# Nanobody design against a gammaproteobacterial cupin

The target was a Cupin 2 conserved barrel domain-containing protein from Gammaproteobacteria, possibly one domain of it.

Target sequence: MRRLLILSLFASLALAADLPDPLDAGWNGNAVCEKLHEDARQRVLRCVFPPGGGHVRHFHAAHFGYILEGGRMQITDARGTRVQSLTSGASWTSDGVAWHEVLNVGETTSSYLIVEPK

The site lay mostly on strands, mixing hydrophobic and aromatic side chains such as Leu36, Phe64, Tyr66 and Leu113 with polar His37, Gln42 and Arg46. The binder was a 126-residue nanobody, numbered sequentially along its chain.

Starting design: QVQLVESGGGLVQAGGSLRLSCAASGNISSLNLMGWYRQTPGSQRELVATIFRSGGNYAGNTNYVDSVKGRFTISGDNAKNTVYLQMSSLKPEDTAVYYCNLVQFGGSFAPADSYWGQGTQVTVSS

Every structure and outcome here came from prediction rather than experiment. Each step applied swaps to the baseline, the best design up to that point. Residues belong to the binder unless marked as the target's.

## Contacts around the target's His37 and Tyr66

Step 1 swapped Leu31 to Ser and Leu33 to Tyr in CDR1, and predicted affinity fell sharply. Leu31 had rested against target His37 and Gln42, and Leu33 against target Tyr66 and Leu113. The variant could not be placed reliably, so lost packing or crowding remained guesses.

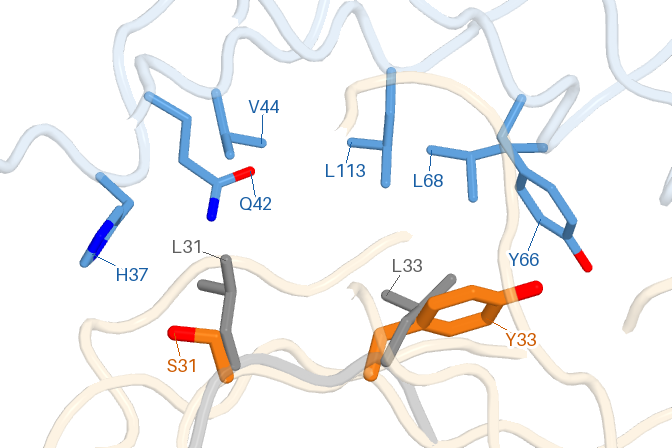
Leu31 to Ser and Leu33 to Tyr, overlaid on the earlier pose near target His37, Gln42, Tyr66 and Leu113, with old side chains gray, new ones orange and target residues blue. Here and below, any dashes link polar atoms that lie close in one sampled model; the text goes by what most predictions agree on, which may be fewer bonds.

With Ser54 to Gln in CDR2 and Val103 to Tyr in CDR3, step 2 was expected to bind far less avidly. Ser54 had hydrogen-bonded to target His37, and Val103 had leaned on target Tyr66. Both replacements were larger and may not have fitted, but no dependable pose emerged.

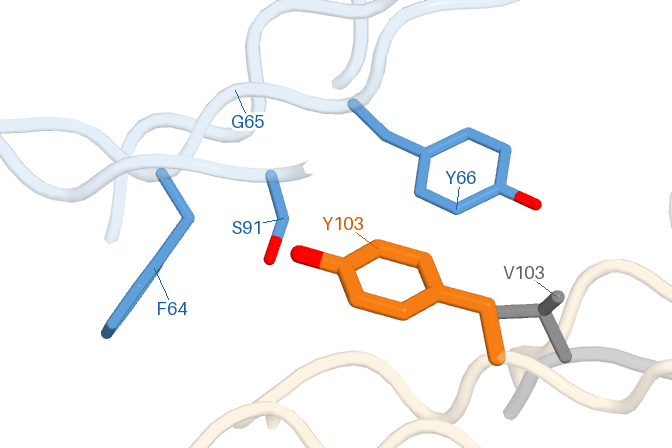
Val103 to Tyr, with target Phe64, Tyr66 and Ser91.

In step 3, Leu31 to Asn and Val103 to Phe probably loosened binding, by the model's estimate. Asn31 gained a hydrogen bond to target Gln42 but gave up leucine's contact with target His37, while Phe103 still met target Tyr66. The polar bond may have been poor compensation for hydrophobic packing.

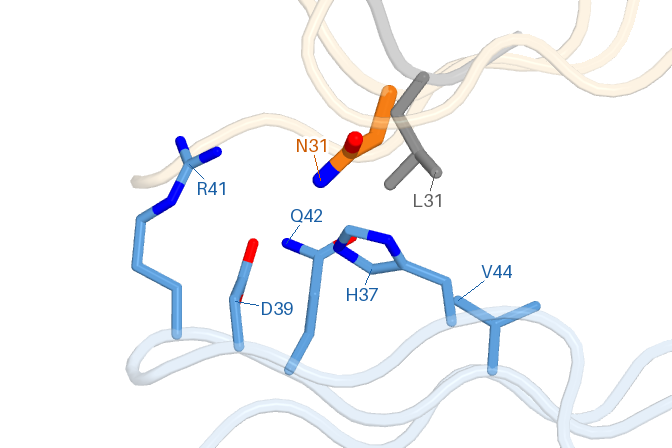
Leu31 to Asn, with target His37, Gln42 and Val44.

After step 4, Leu31 to Gly and Phe52 to Pro, the binder was predicted to bind much worse. No trustworthy pose was found. Glycine removed the side chain beside target His37 and Gln42, and proline, which constrains the backbone, replaced a CDR2 ring covering target Leu36, His37 and Val44.

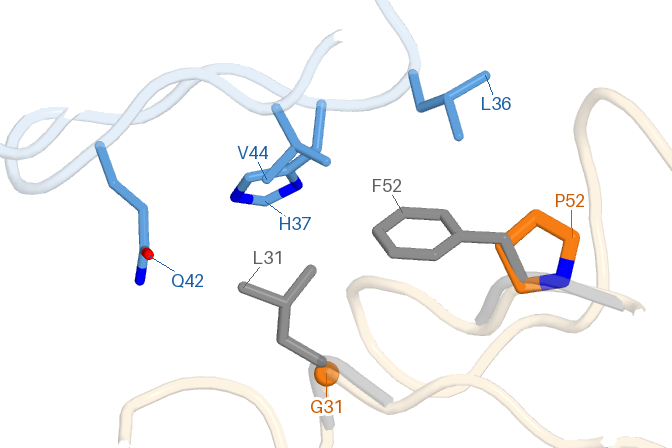
Leu31 to Gly and Phe52 to Pro, overlaid on the earlier pose near target Leu36, His37, Gln42 and Val44.

## The Phe64 patch and the rest of the target's strand face

Step 5 swapped Leu33 to Met and CDR3 Ala110 to Trp, and predicted affinity rose. Met33 kept leucine's contact with target Leu113 but lost that with target Tyr66. Alanine had made no lasting contact, whereas Trp110 lay against target His63, Phe64 and Pro117. A broad ring suits such a surface and may have helped, though neither swap was tried alone. Both entered the baseline.

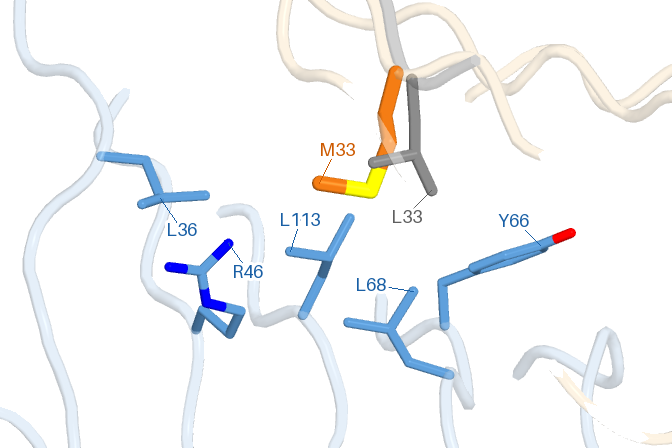
Leu33 to Met, with target Tyr66, Leu68 and Leu113.

With Phe52 to Trp and CDR3 Asn101 to Asp, step 6 was expected to bind much less avidly. Trp52 retained target Leu36 and Val44 but left target His37, which also lost its hydrogen bond to Ser54. Asp101 preserved asparagine's hydrogen bond to target Tyr66. The larger ring may have disturbed CDR2, or the new charge may have been costly to bury.

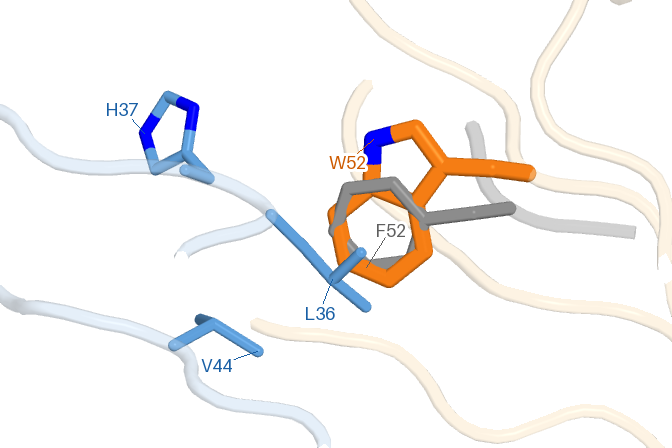
Phe52 to Trp, with target Leu36, His37 and Val44.

In step 7, Gly106 to Arg and Trp110 to Asn, both in CDR3, left modelled binding about as tight. Asn110 lost the tryptophan's contacts, and Arg106, like glycine, only grazed the target. However, the backbones of Phe105 and Gly107 hydrogen-bonded to target Gln42, and Phe109 reached target Phe64, perhaps compensating. The baseline stayed.

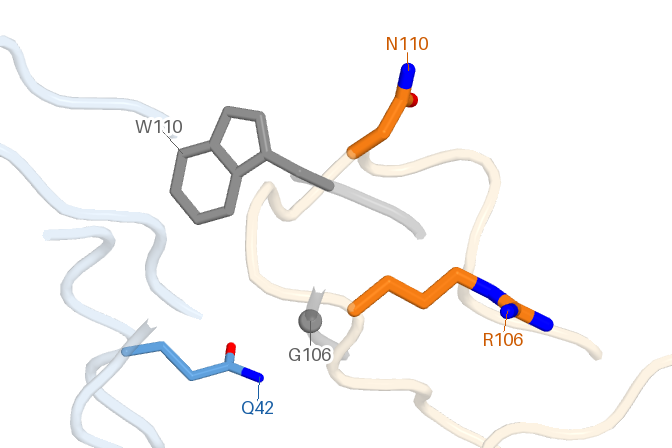
Gly106 to Arg and Trp110 to Asn near target Gln42, with the old binder overlaid on the new pose.

After step 8, Gly106 to Lys and Trp110 to Ala, the binder was predicted to bind worse. Lys106 made a backbone hydrogen bond with target Arg41, and Phe109 met target Ala62 and Pro117. Ala110 held nothing steadily, and this time Phe109 did not take over target Phe64, which may explain the difference from step 7.

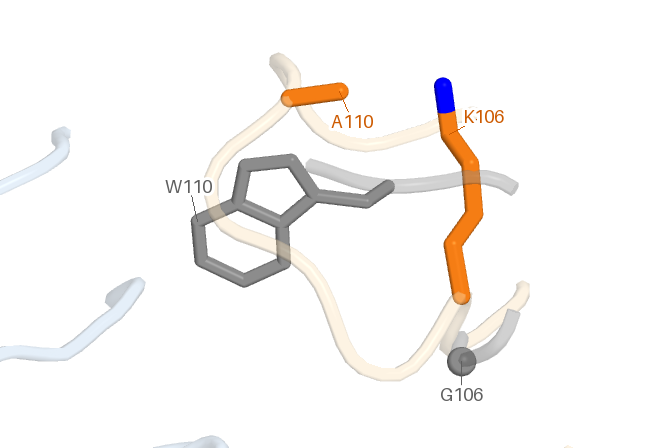
Gly106 to Lys and Trp110 to Ala, with the old binder overlaid on the new pose and no target residue near enough to draw.

Step 9 swapped Phe52 to Leu and Ser54 to Ile, and predicted affinity fell. Leu52 kept target Leu36 but no longer reached target His37 or Val44. Ile54 touched that histidine but had no hydroxyl to hydrogen-bond with it. Losing the ring and the bond together may have held this edge too loosely.

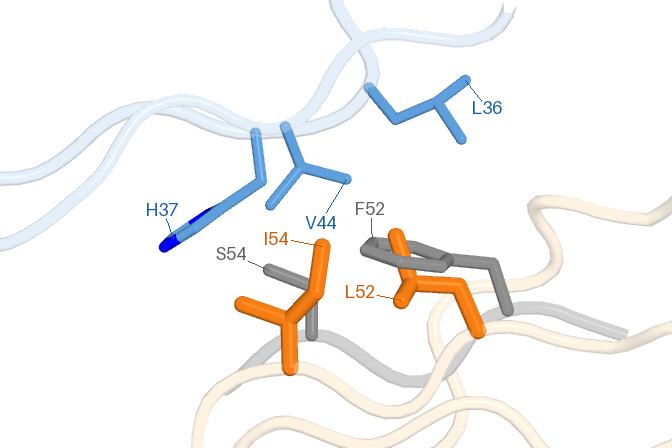
Phe52 to Leu and Ser54 to Ile, with target Leu36, His37 and Val44.

With Asn101 to Arg and Gly106 to Val, step 10 was expected to bind far less avidly. Arg101 still hydrogen-bonded to target Tyr66 and now packed against it, while Val106 found no steady partner. Met33 slipped from target Leu113, and Ser54 lost its bond to target His37, suggesting that the binder had shifted.

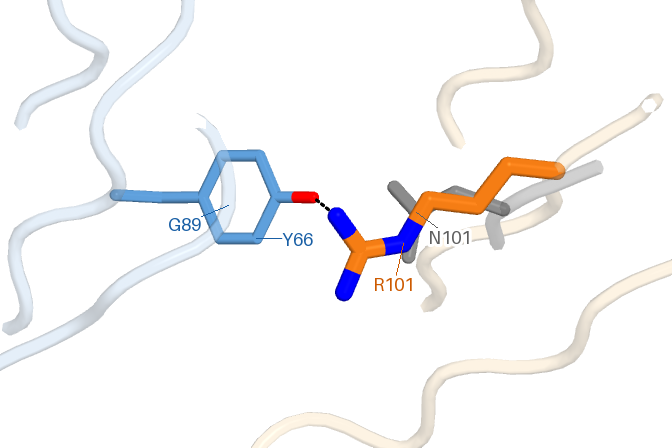
Asn101 to Arg, with target Tyr66 and Gly89.

In step 11, Leu31 to Met and CDR3 Phe105 to Met probably left binding much looser, by the model's estimate. Phe105 had covered target Leu113 and Val115, and Leu31 target His37 and Gln42. Methionine is hydrophobic but flexible, and may have filled these places poorly. No reliable pose was available to check this.

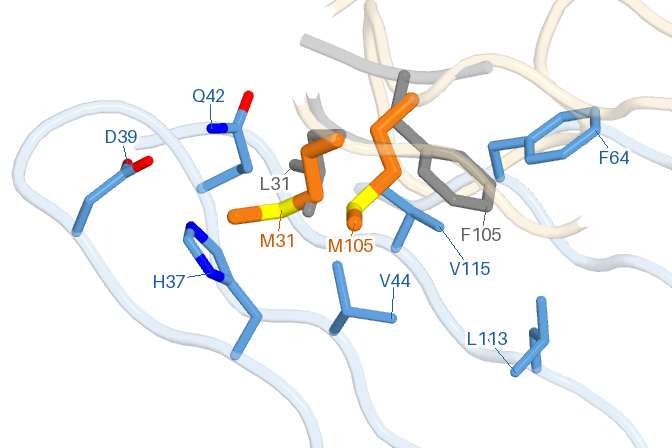
Leu31 to Met and Phe105 to Met, overlaid on the earlier pose near target His37, Gln42, Leu113 and Val115.

After step 12, Ser54 to Ile and Trp110 to His, the binder was predicted to bind much worse. Isoleucine again traded the hydrogen bond to target His37 for packing. The smaller, more polar His110 only brushed target Phe64, so separate parts of the interface apparently weakened together.

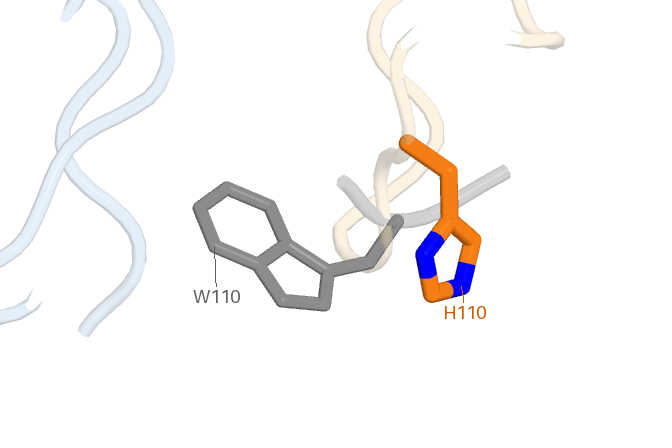
Trp110 to His, with the old binder overlaid on the new pose and no target residue near enough to draw.

## The target's Leu36, Val44 and Val115

Step 13 swapped Leu31 to Met and Phe52 to Trp, and predicted affinity dropped steeply. Both kept their old partners. Met31 added target Val44, and Trp52 added a hydrogen bond to the backbone of target Leu36. These richer contacts did not explain the loss.

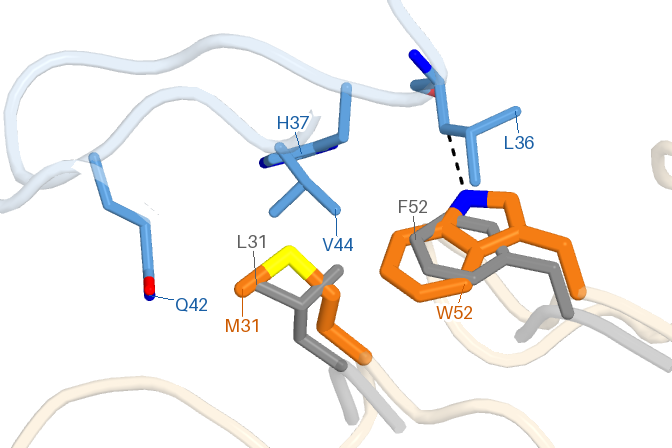
Leu31 to Met and Phe52 to Trp, with target Leu36, His37, Gln42 and Val44.

With Ser54 to Thr and Phe105 to Trp, step 14 was expected to bind about as avidly as before. Threonine's hydroxyl preserved the bond to target His37. Trp105 still covered target Leu113 and Val115, and it also reached target Val44 and hydrogen-bonded to target Gln42. Conserving the chemistry apparently sufficed, but the baseline stayed.

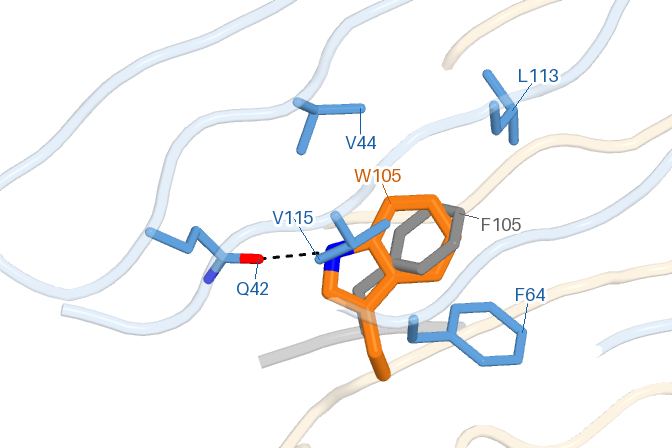
Phe105 to Trp, with target Gln42, Val44, Leu113 and Val115.

In step 15, Phe105 to Arg and CDR3 Pro111 to Ser left modelled binding far looser. Arg105 hydrogen-bonded to target Gln42 and met target Phe64 and Pro117, but abandoned target Leu113 and Val115, a hydrophobic pair ill suited to a charge. Proline had rested on target Phe64 and Thr93, whereas Ser111 scarcely reached the phenylalanine and may have let the loop flex.

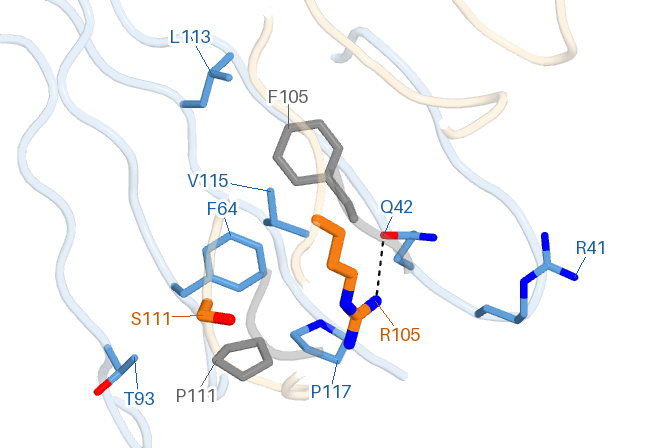
Phe105 to Arg and Pro111 to Ser, with target Gln42, Phe64, Thr93, Leu113 and Val115.

## Around the target's Tyr66 and Gly89

After step 16, Phe52 to Leu and CDR3 Ser114 to Asn, the binder was predicted to bind better. Leu52 again held only target Leu36. Serine had just skimmed target Tyr66, but Asn114 hydrogen-bonded to target Ser91 and the backbone of target Gly89. Framework Tyr37 and Asn63 gained hydrogen bonds to target Tyr66 and Arg46, respectively. These polar gains may have outweighed the lost packing. Both swaps entered the baseline.

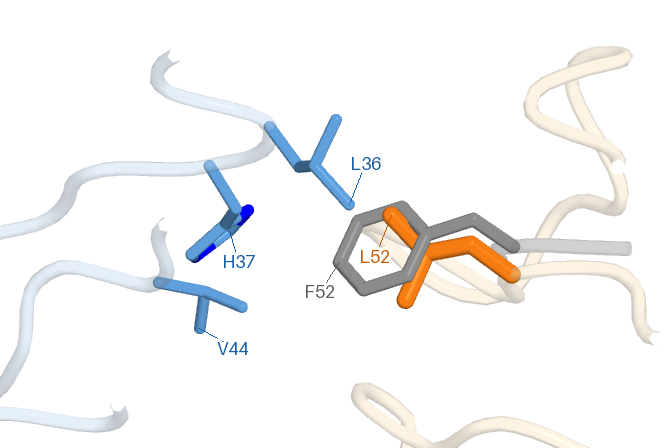
Phe52 to Leu, with target Leu36, His37 and Val44.

Step 17 swapped Leu52 back to Phe and Val103 to Leu, and predicted affinity rose. The ring recovered target His37 and Val44, although Tyr37 lost its bond to target Tyr66. Leu103 met target Phe64 and Tyr66 as valine had, perhaps filling the space more snugly. Their separate contributions were unresolved, and both were kept.

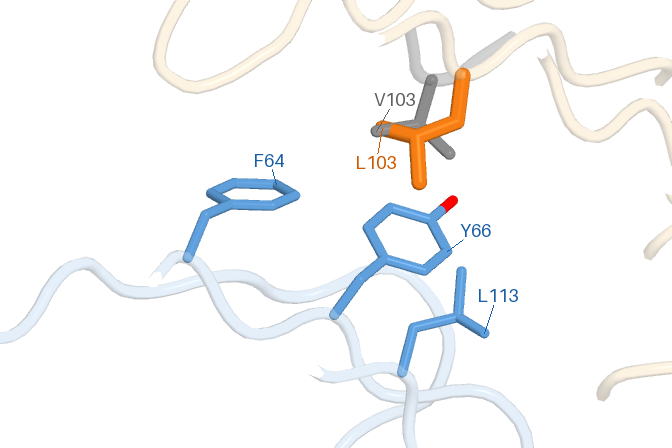
Val103 to Leu, with target Phe64, Tyr66 and Leu113.

## The whole interface

Step 17 gave the best design, with a confidently modelled interface and predicted binding far stronger than at the start. It carried Leu33 to Met, Val103 to Leu, Ala110 to Trp and Ser114 to Asn, though Asn114's hydrogen bonds were not among its main contacts.

Final design: QVQLVESGGGLVQAGGSLRLSCAASGNISSLNMMGWYRQTPGSQRELVATIFRSGGNYAGNTNYVDSVKGRFTISGDNAKNTVYLQMSSLKPEDTAVYYCNLLQFGGSFWPADNYWGQGTQVTVSS

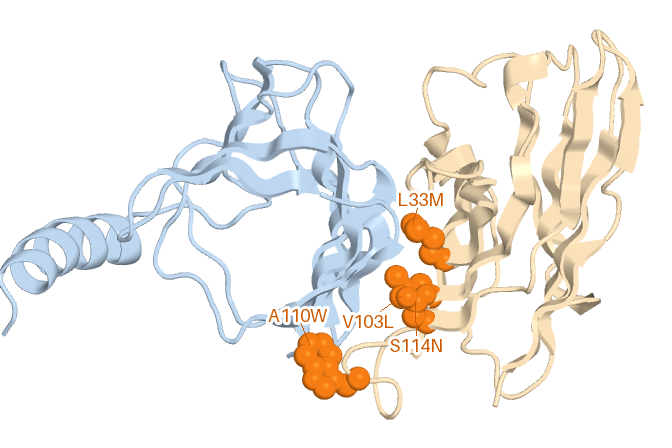
The final complex, with the target pale blue, the binder pale orange and side chains differing from the start as orange spheres.

Swaps always came in pairs, so preferences at single positions remained inferences. Around target Leu36, His37, Gln42 and Val44, the predictions favored Leu31, Phe52 and a small hydroxyl side chain at 54. On the central strands, they favored Met33 against target Leu113, neutral Asn101 bonding to target Tyr66, aliphatic Leu103, and an aromatic ring at 105 over target Leu113 and Val115. Trp110 and Pro111 covered target Phe64, although the loop could apparently compensate for losing the tryptophan. Asn114 suited the polar edge near target Gly89.

The predictions argued against replacing Leu31, and against Tyr at 33, Trp or Pro at 52, Ile or Gln at 54, charge at 101, aromatics at 103, and Met or Arg at 105. Overall, they favored well-fitted hydrophobic packing with a few neutral hydrogen bonds over simply adding bulk or contacts.